Client: A phenylalanine on one strand of my target, an IrrE N-terminal-like domain-containing protein from Clostridium, is ringed by side chains from my 69-residue minibinder.

The target is: MNKIIKNQVNKLIKKYNTHNAFEIADELGIIVIKEPLDDNINGFYQYFKRNRIIYINSKLDEHNQLIVASHELGHAILHSKLNIVFLEENTFCVKNRYEKEANMFAIELLLQDKILNQYIGYTLDQISAAESIPLELLKLKFKV

The starting binder is: MSVEERLLARVREKFPGLTDRHARALVRHNLMVGRLAAKYLEGVTESADELAFEVLPDPDEVYPPASAQ

Consultant: That is target F48, which meets the binder's second and third helices. Helix 2 also covers target F44, I33, E35 and Y55. All the structures and binding outcomes we discuss are computed, and none is measured.

Client: The first candidate is V33Y, replacing a helix 2 valine that rests on target F44. Is it expected to enhance or reduce affinity?

Consultant: It is expected to reduce it. No reliable bound arrangement emerges, so I can only infer that tyrosine is too bulky here. The starting design remains the current lead.

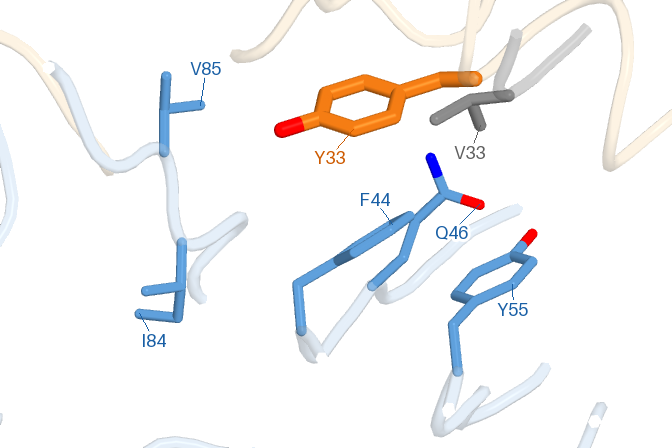
V33Y is shown near target F44, Q46 and Y55, with the old side chain gray, the new one orange and target residues blue. Here and below, any dashes link polar atoms that lie close in one sampled model; the description keeps to bonds found in a majority of the models.

Client: The binder's last residue, Q69, has no lasting target contact. In which direction does Q69Y push binding?

Consultant: Nowhere; predicted binding stays about level. The tyrosine finds no steady partner either, which probably explains it. Binder R21 trades its salt bridge to target E88 for contact with E89, and the substitution is not kept.

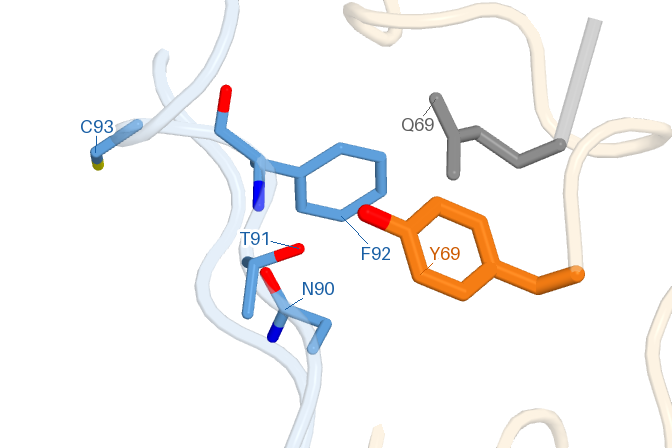
Q69Y is shown with target N90, T91, F92 and C93.

Client: On helix 2, binder K39 pairs with target E35, while Y63 in the binder's tail touches target N96. How would K39R+Y63Q change the interaction?

Consultant: It likely wouldn't, by prediction. Arginine preserves the salt bridge, and glutamine lies against target I84 and hydrogen-bonds to N96. These look like even trades, and the current lead stands.

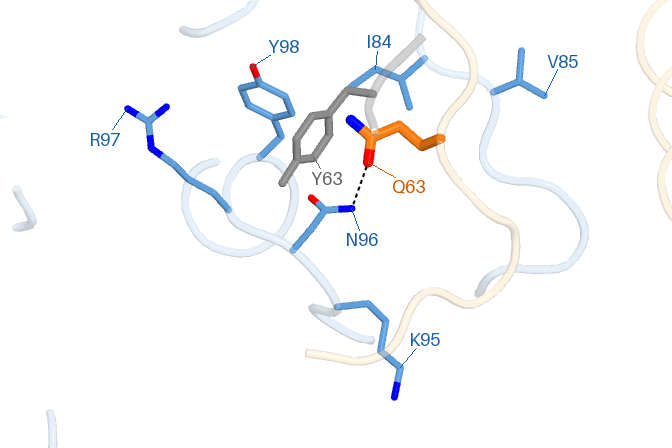
Y63Q is shown with target I84, V85 and N96.

Client: Judge Q69R, back at the binder's unengaged end: does binding drop?

Consultant: No, it is predicted to hold steady. Arginine makes no persistent contact, so its charge seems to have nothing to act on. Q69 stays.

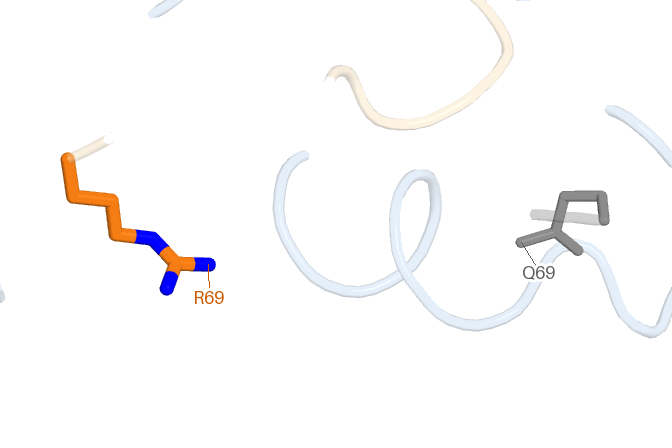
Q69R is shown with the old binder overlaid on the new pose and no target residue near enough to draw.

Client: Binder V33 sits on target F44, and L51 of helix 3 on target F48. Does V33Q+L51G make a weaker binder?

Consultant: Yes, far weaker in the prediction, with no dependable pose. Glutamine brings polarity to a hydrophobic contact, while glycine removes a side chain and can loosen a helix. Either could be responsible.

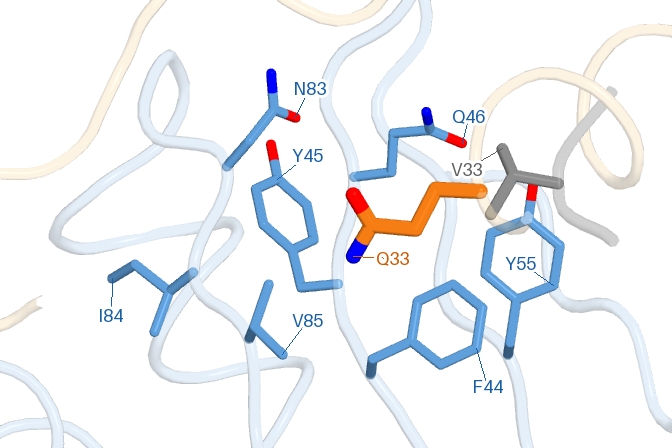
V33Q is shown with target F44, Q46 and Y55.

Client: Binder H29, in helix 2, also touches target F44. Could you help me understand the effect of H29R on recognition?

Consultant: Predicted recognition improves, and this becomes the current lead. Arginine lies against target V85, and the tail gains contacts: binder P57 meets target V85, binder E61 forms a backbone hydrogen bond with that valine, and binder Y63 meets target I84. The long side chain may help settle this target loop against the tail.

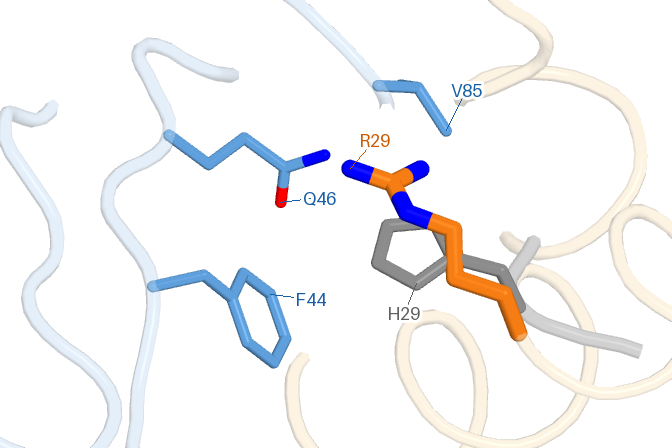
H29R is shown with target F44, Q46 and V85.

Client: Is R29N, replacing that arginine on target V85, expected to enhance or reduce affinity?

Consultant: It is expected to reduce it. Asparagine only grazes target F86, and the binder shifts. Binder V62 moves from target L87 to V85, while binder L26 loses target L87 and binder E61 its backbone bond. Asparagine may be too short to support the loop.

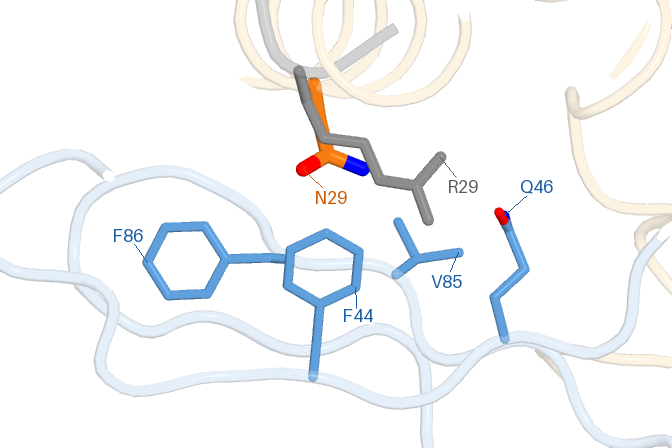
R29N is shown with target F44, V85 and F86.

Client: Binder A37, in helix 2, touches target F48. Binder Y63 now lies against target I84 and F86, with backbone bonds to V85 and L87. In which direction does A37L+Y63Q push binding?

Consultant: Upward, as computed, so both join H29R in the current lead. Each new residue keeps its predecessor's partners, though binder L41 loses target I53. Leucine may cover target F48 more fully, and backbone pairing needs no tyrosine ring. Neither substitution appears alone, so the credit cannot be assigned.

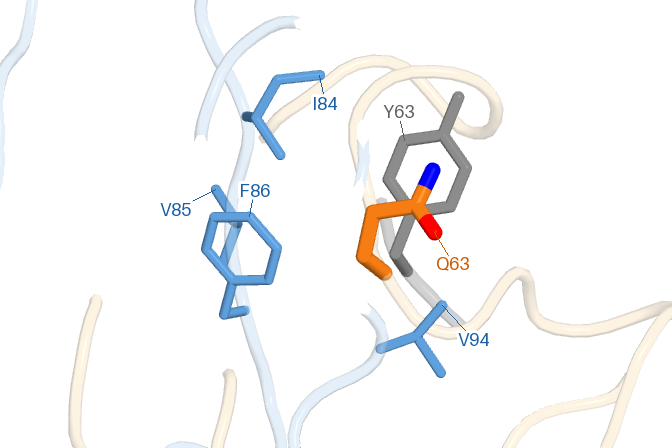
Y63Q is shown with target I84, V85 and F86.

Client: How would R29I, again replacing the arginine on target V85, change the interaction?

Consultant: It is predicted to weaken it. Isoleucine finds target I41 and L87, but the pose moves. Binder L18 and V62 meet target F92, while binder L18 and H22 lose target L87 and the histidine's hydrogen bond to target E88 goes. The new hydrophobic contacts apparently do not repay those losses.

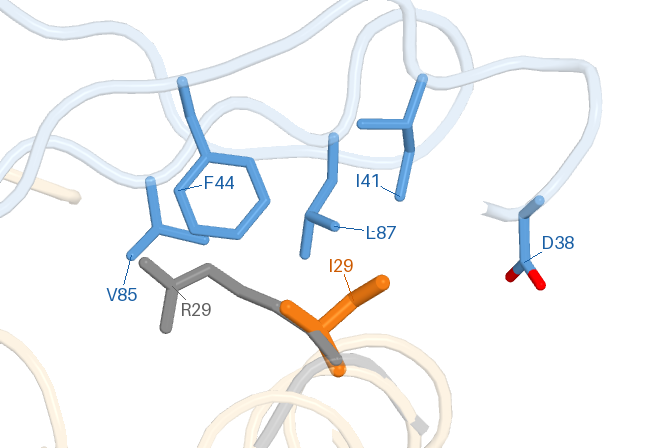
R29I is shown with target I41, V85 and L87.

Client: Binder L18, in a loop, touches target L87, and binder V33 touches target F44. Judge L18Y+V33M: does binding drop?

Consultant: Yes, predicted binding drops sharply. Tyrosine has no stable partner, methionine reaches target Q46 as well as F44, and in the altered pose binder H22 leaves target L87 and E88. Extra bulk at either position could be displacing the binder.

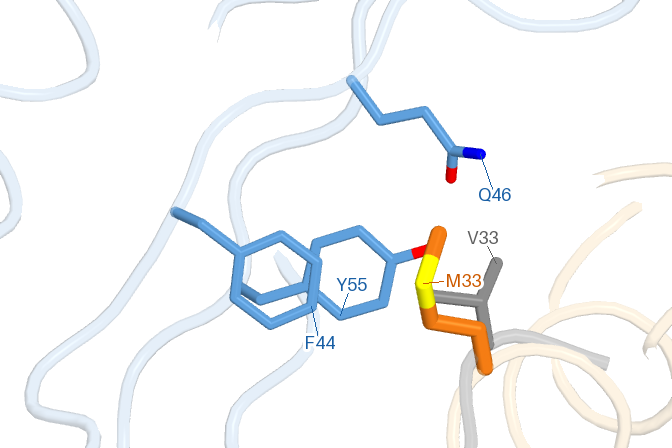
V33M is shown with target F44, Q46 and Y55.

Client: V62 in the binder's tail also rests on target L87. Does V62K make a weaker binder?

Consultant: Yes, weaker as modelled. Lysine holds no contact, and the binder repositions. Its P64 reaches target Y98, but its E61 and Q63 lose their backbone bonds to target V85, and its H22 leaves target L87. The nonpolar valine plausibly pins the tail where those bonds can form.

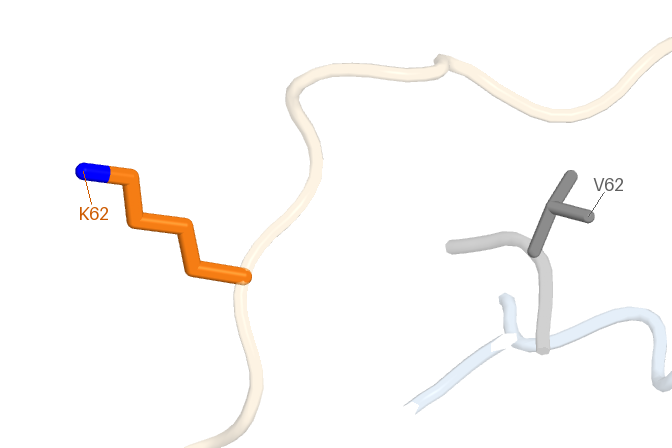
V62K is shown with the old binder overlaid on the new pose and no target residue within drawing range.

Client: In helix 2, L26 touches target L87 and binder V33 touches target F44. What does L26P+V33Q do to recognition?

Consultant: Predicted recognition suffers badly. Proline meets target F86, and glutamine keeps target F44 while hydrogen-bonding to Q46. The pose changes, bringing binder F15 to target F92 and taking binder H22 off target L87 and E88. Proline may distort the helix, though the glutamine could also be costly.

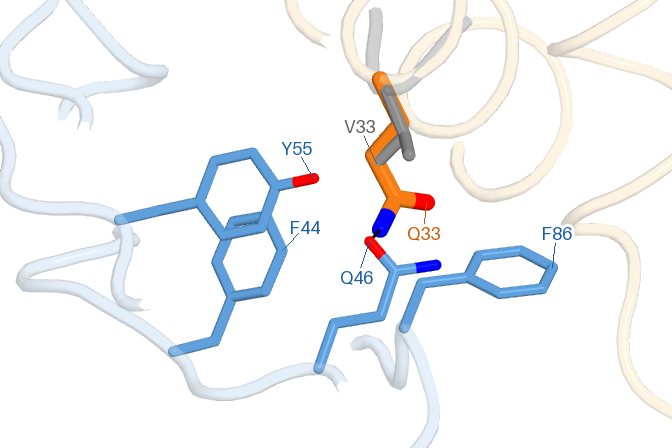
V33Q is shown with target F44, Q46 and F86.

Client: Binder H22, in helix 2, nestles against target L87 and E88 and hydrogen-bonds to the latter. Is H22R expected to enhance or reduce affinity?

Consultant: It is expected to reduce it. Arginine could in principle pair with glutamate, yet it finds no steady partner. The binder shifts, and its tail loses contacts with target I84, V85 and L87. Histidine's compact fit seems to matter more than a positive charge.

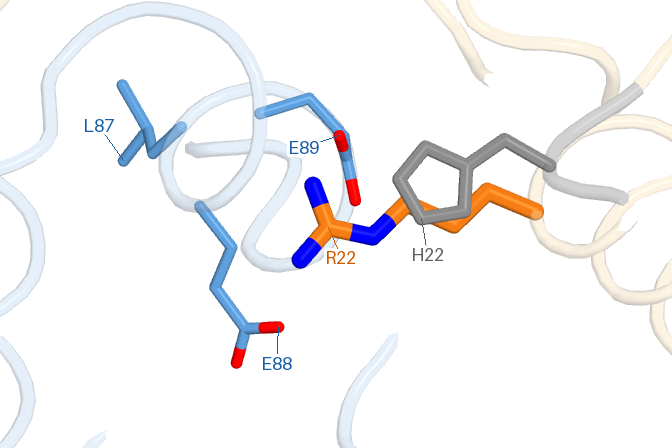
H22R is shown with target L87, E88 and E89.

Client: In which direction does L18M, at the binder's loop contact with target L87, push binding?

Consultant: Nowhere; it stays put in the prediction. Methionine touches the same leucine, probably because it is similarly sized and nonpolar. The current lead keeps L18.

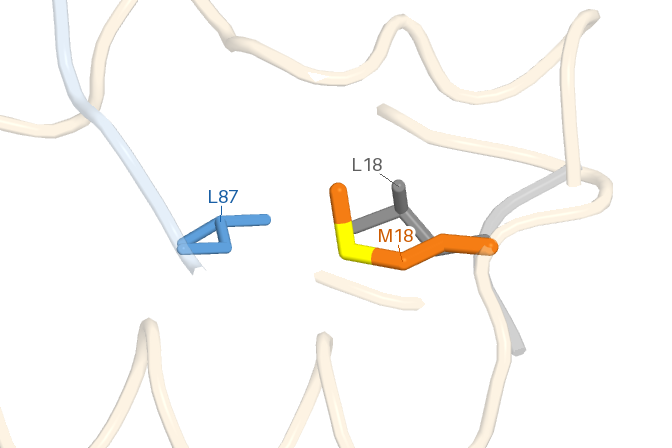
L18M is shown with target L87.

Client: Binder E54, in helix 3, lies against target F48 and forms a salt bridge with K49. How would E54G change the interaction?

Consultant: It is predicted to weaken it greatly. Glycine scarcely reaches target F48, and the salt bridge is gone. Binder L18 and H22 also slide from target L87 toward F92 and T91. Lost packing, lost charge and a more flexible helix could all contribute.

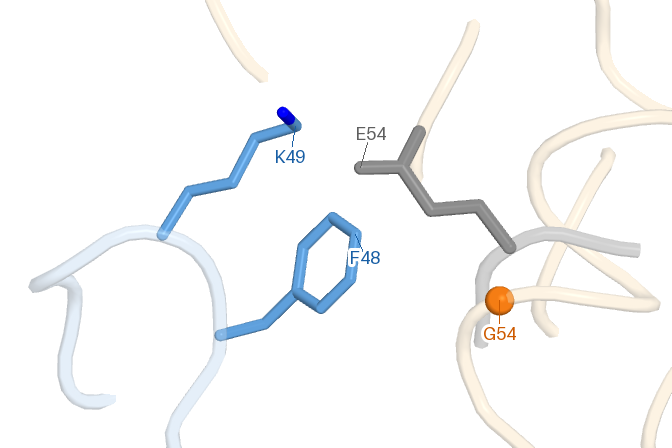
E54G is shown with target F48 and K49.

Client: Binder H22 holds target L87 and E88, and binder R29 holds target V85. Judge H22M+R29V: does binding drop?

Consultant: Yes, computed binding drops. Methionine merely brushes target N90 and T91, and valine meets target L87. In the shifted pose, binder P65 gains target E89 and N90, but binder L18 and L26 lose target L87 and binder P57 loses target V85. Both positions seem to help align the loop, though their shares cannot be separated here.

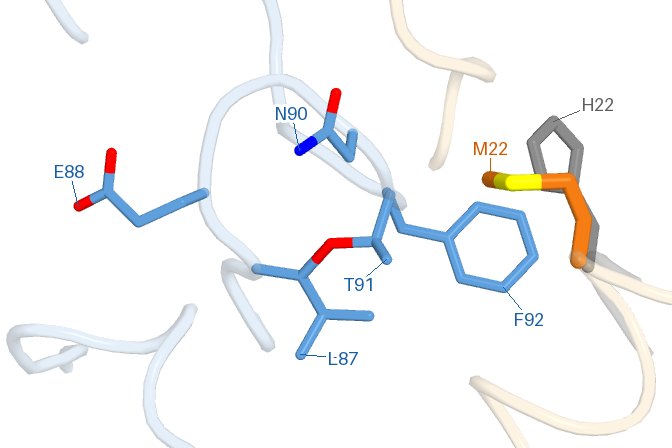
H22M is shown with target L87, E88, N90 and T91.

Client: Binder L36, in helix 2, sits among target I33, E35 and Y55. Does L36K make a weaker binder?

Consultant: Yes, a much weaker one by prediction. Lysine keeps target Y55 and gains a salt bridge with E35, but loses I33; binder R29 also picks up target F44. The ion pair probably cannot repay the cost of putting a charge into a largely hydrophobic patch.

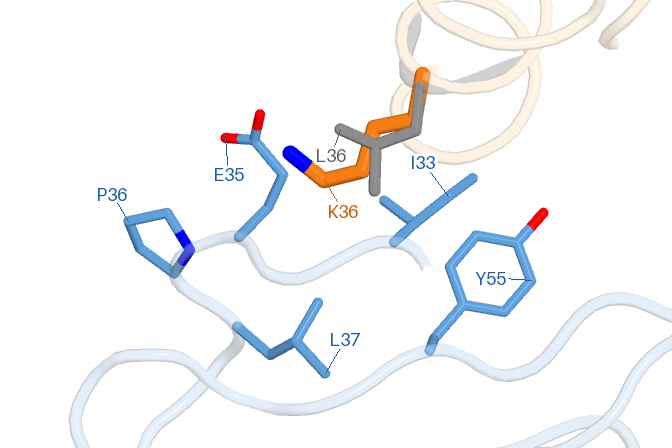
L36K is shown with target I33, E35 and Y55.

Client: How does V33Q+L36V affect recognition? It replaces that same leucine and the valine on target F44.

Consultant: Modelled recognition suffers severely, and there is no trustworthy pose to read contacts from. Valine is shorter than leucine and less comfortable in a helix, while glutamine is polar. Every candidate with V33Q fares very poorly, but each carries a second substitution.

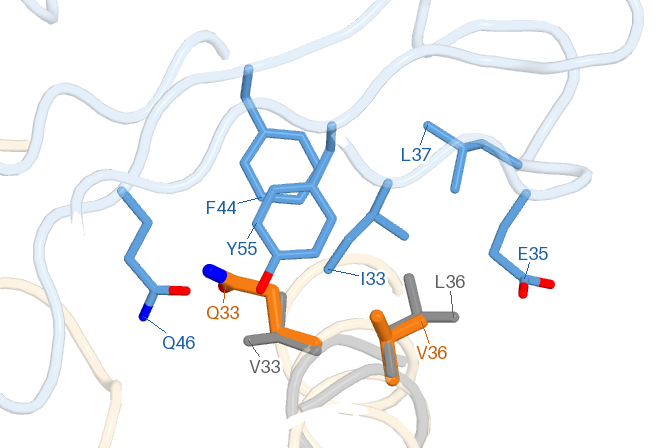
L36V and V33Q are shown with target I33, E35, F44 and Y55.

Client: Binder R29 touches target V85, and binder K39 pairs with target E35. Is R29S+K39E expected to enhance or reduce affinity?

Consultant: It is expected to reduce it greatly. Serine just skims target L87 and E88, and the new glutamate sits near the like charge of target E35. As the pose moves, binder R28 pairs with target E88, but binder L18 and H22 lose target L87. Repulsion and lost loop support are both plausible causes.

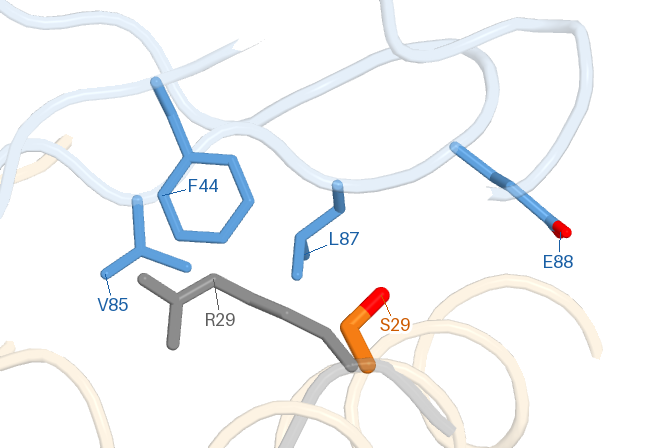
R29S is shown with target V85, L87 and E88.

Client: Which design comes out best overall?

Consultant: The one carrying H29R+A37L+Y63Q, which is predicted to bind far better than the start and has a confidently modelled interface.

Its sequence is: MSVEERLLARVREKFPGLTDRHARALVRRNLMVGRLLAKYLEGVTESADELAFEVLPDPDEVQPPASAQ

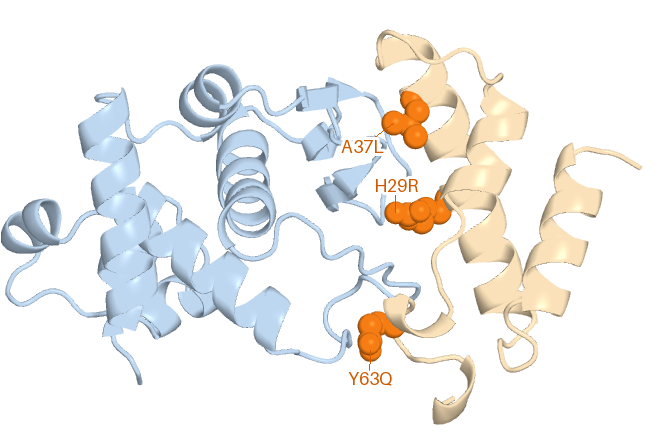
The final complex is shown with the target pale blue, the binder pale orange and side chains that differ from the start as orange spheres.

Client: What does this target want from a binder?

Consultant: The predictions favor nonpolar cover over its strands. Binder L37, L41, L51 and V55 surround target F48, binder M32 and a compact V33 cover target F44, and binder L36 lies on target I33 and Y55. Complementary polar groups border that patch: binder E46 and E54 pair with target K49, while binder K39 and Y40 engage target E35.

They also favor holding the target loop from N83 to E88. Arginine does best of the residues tried at binder position 29, beside target V85. Nonpolar binder residues at 18, 26 and 62 gather around target L87, binder H22 hydrogen-bonds to target E88, and the binder's backbone at 61 and 63 pairs with the loop's.

On the binder, they argue against extra bulk at 33, lysine at 36 or 62, arginine at 22, shorter residues at 29 and glycine at 54. Proline at 26, glutamine at 33, glutamate at 39 and glycine at 51 look risky too, though only from paired substitutions. Position 69 appears to offer little, and a new contact is no predicted gain when it costs the hold on target V85 and L87.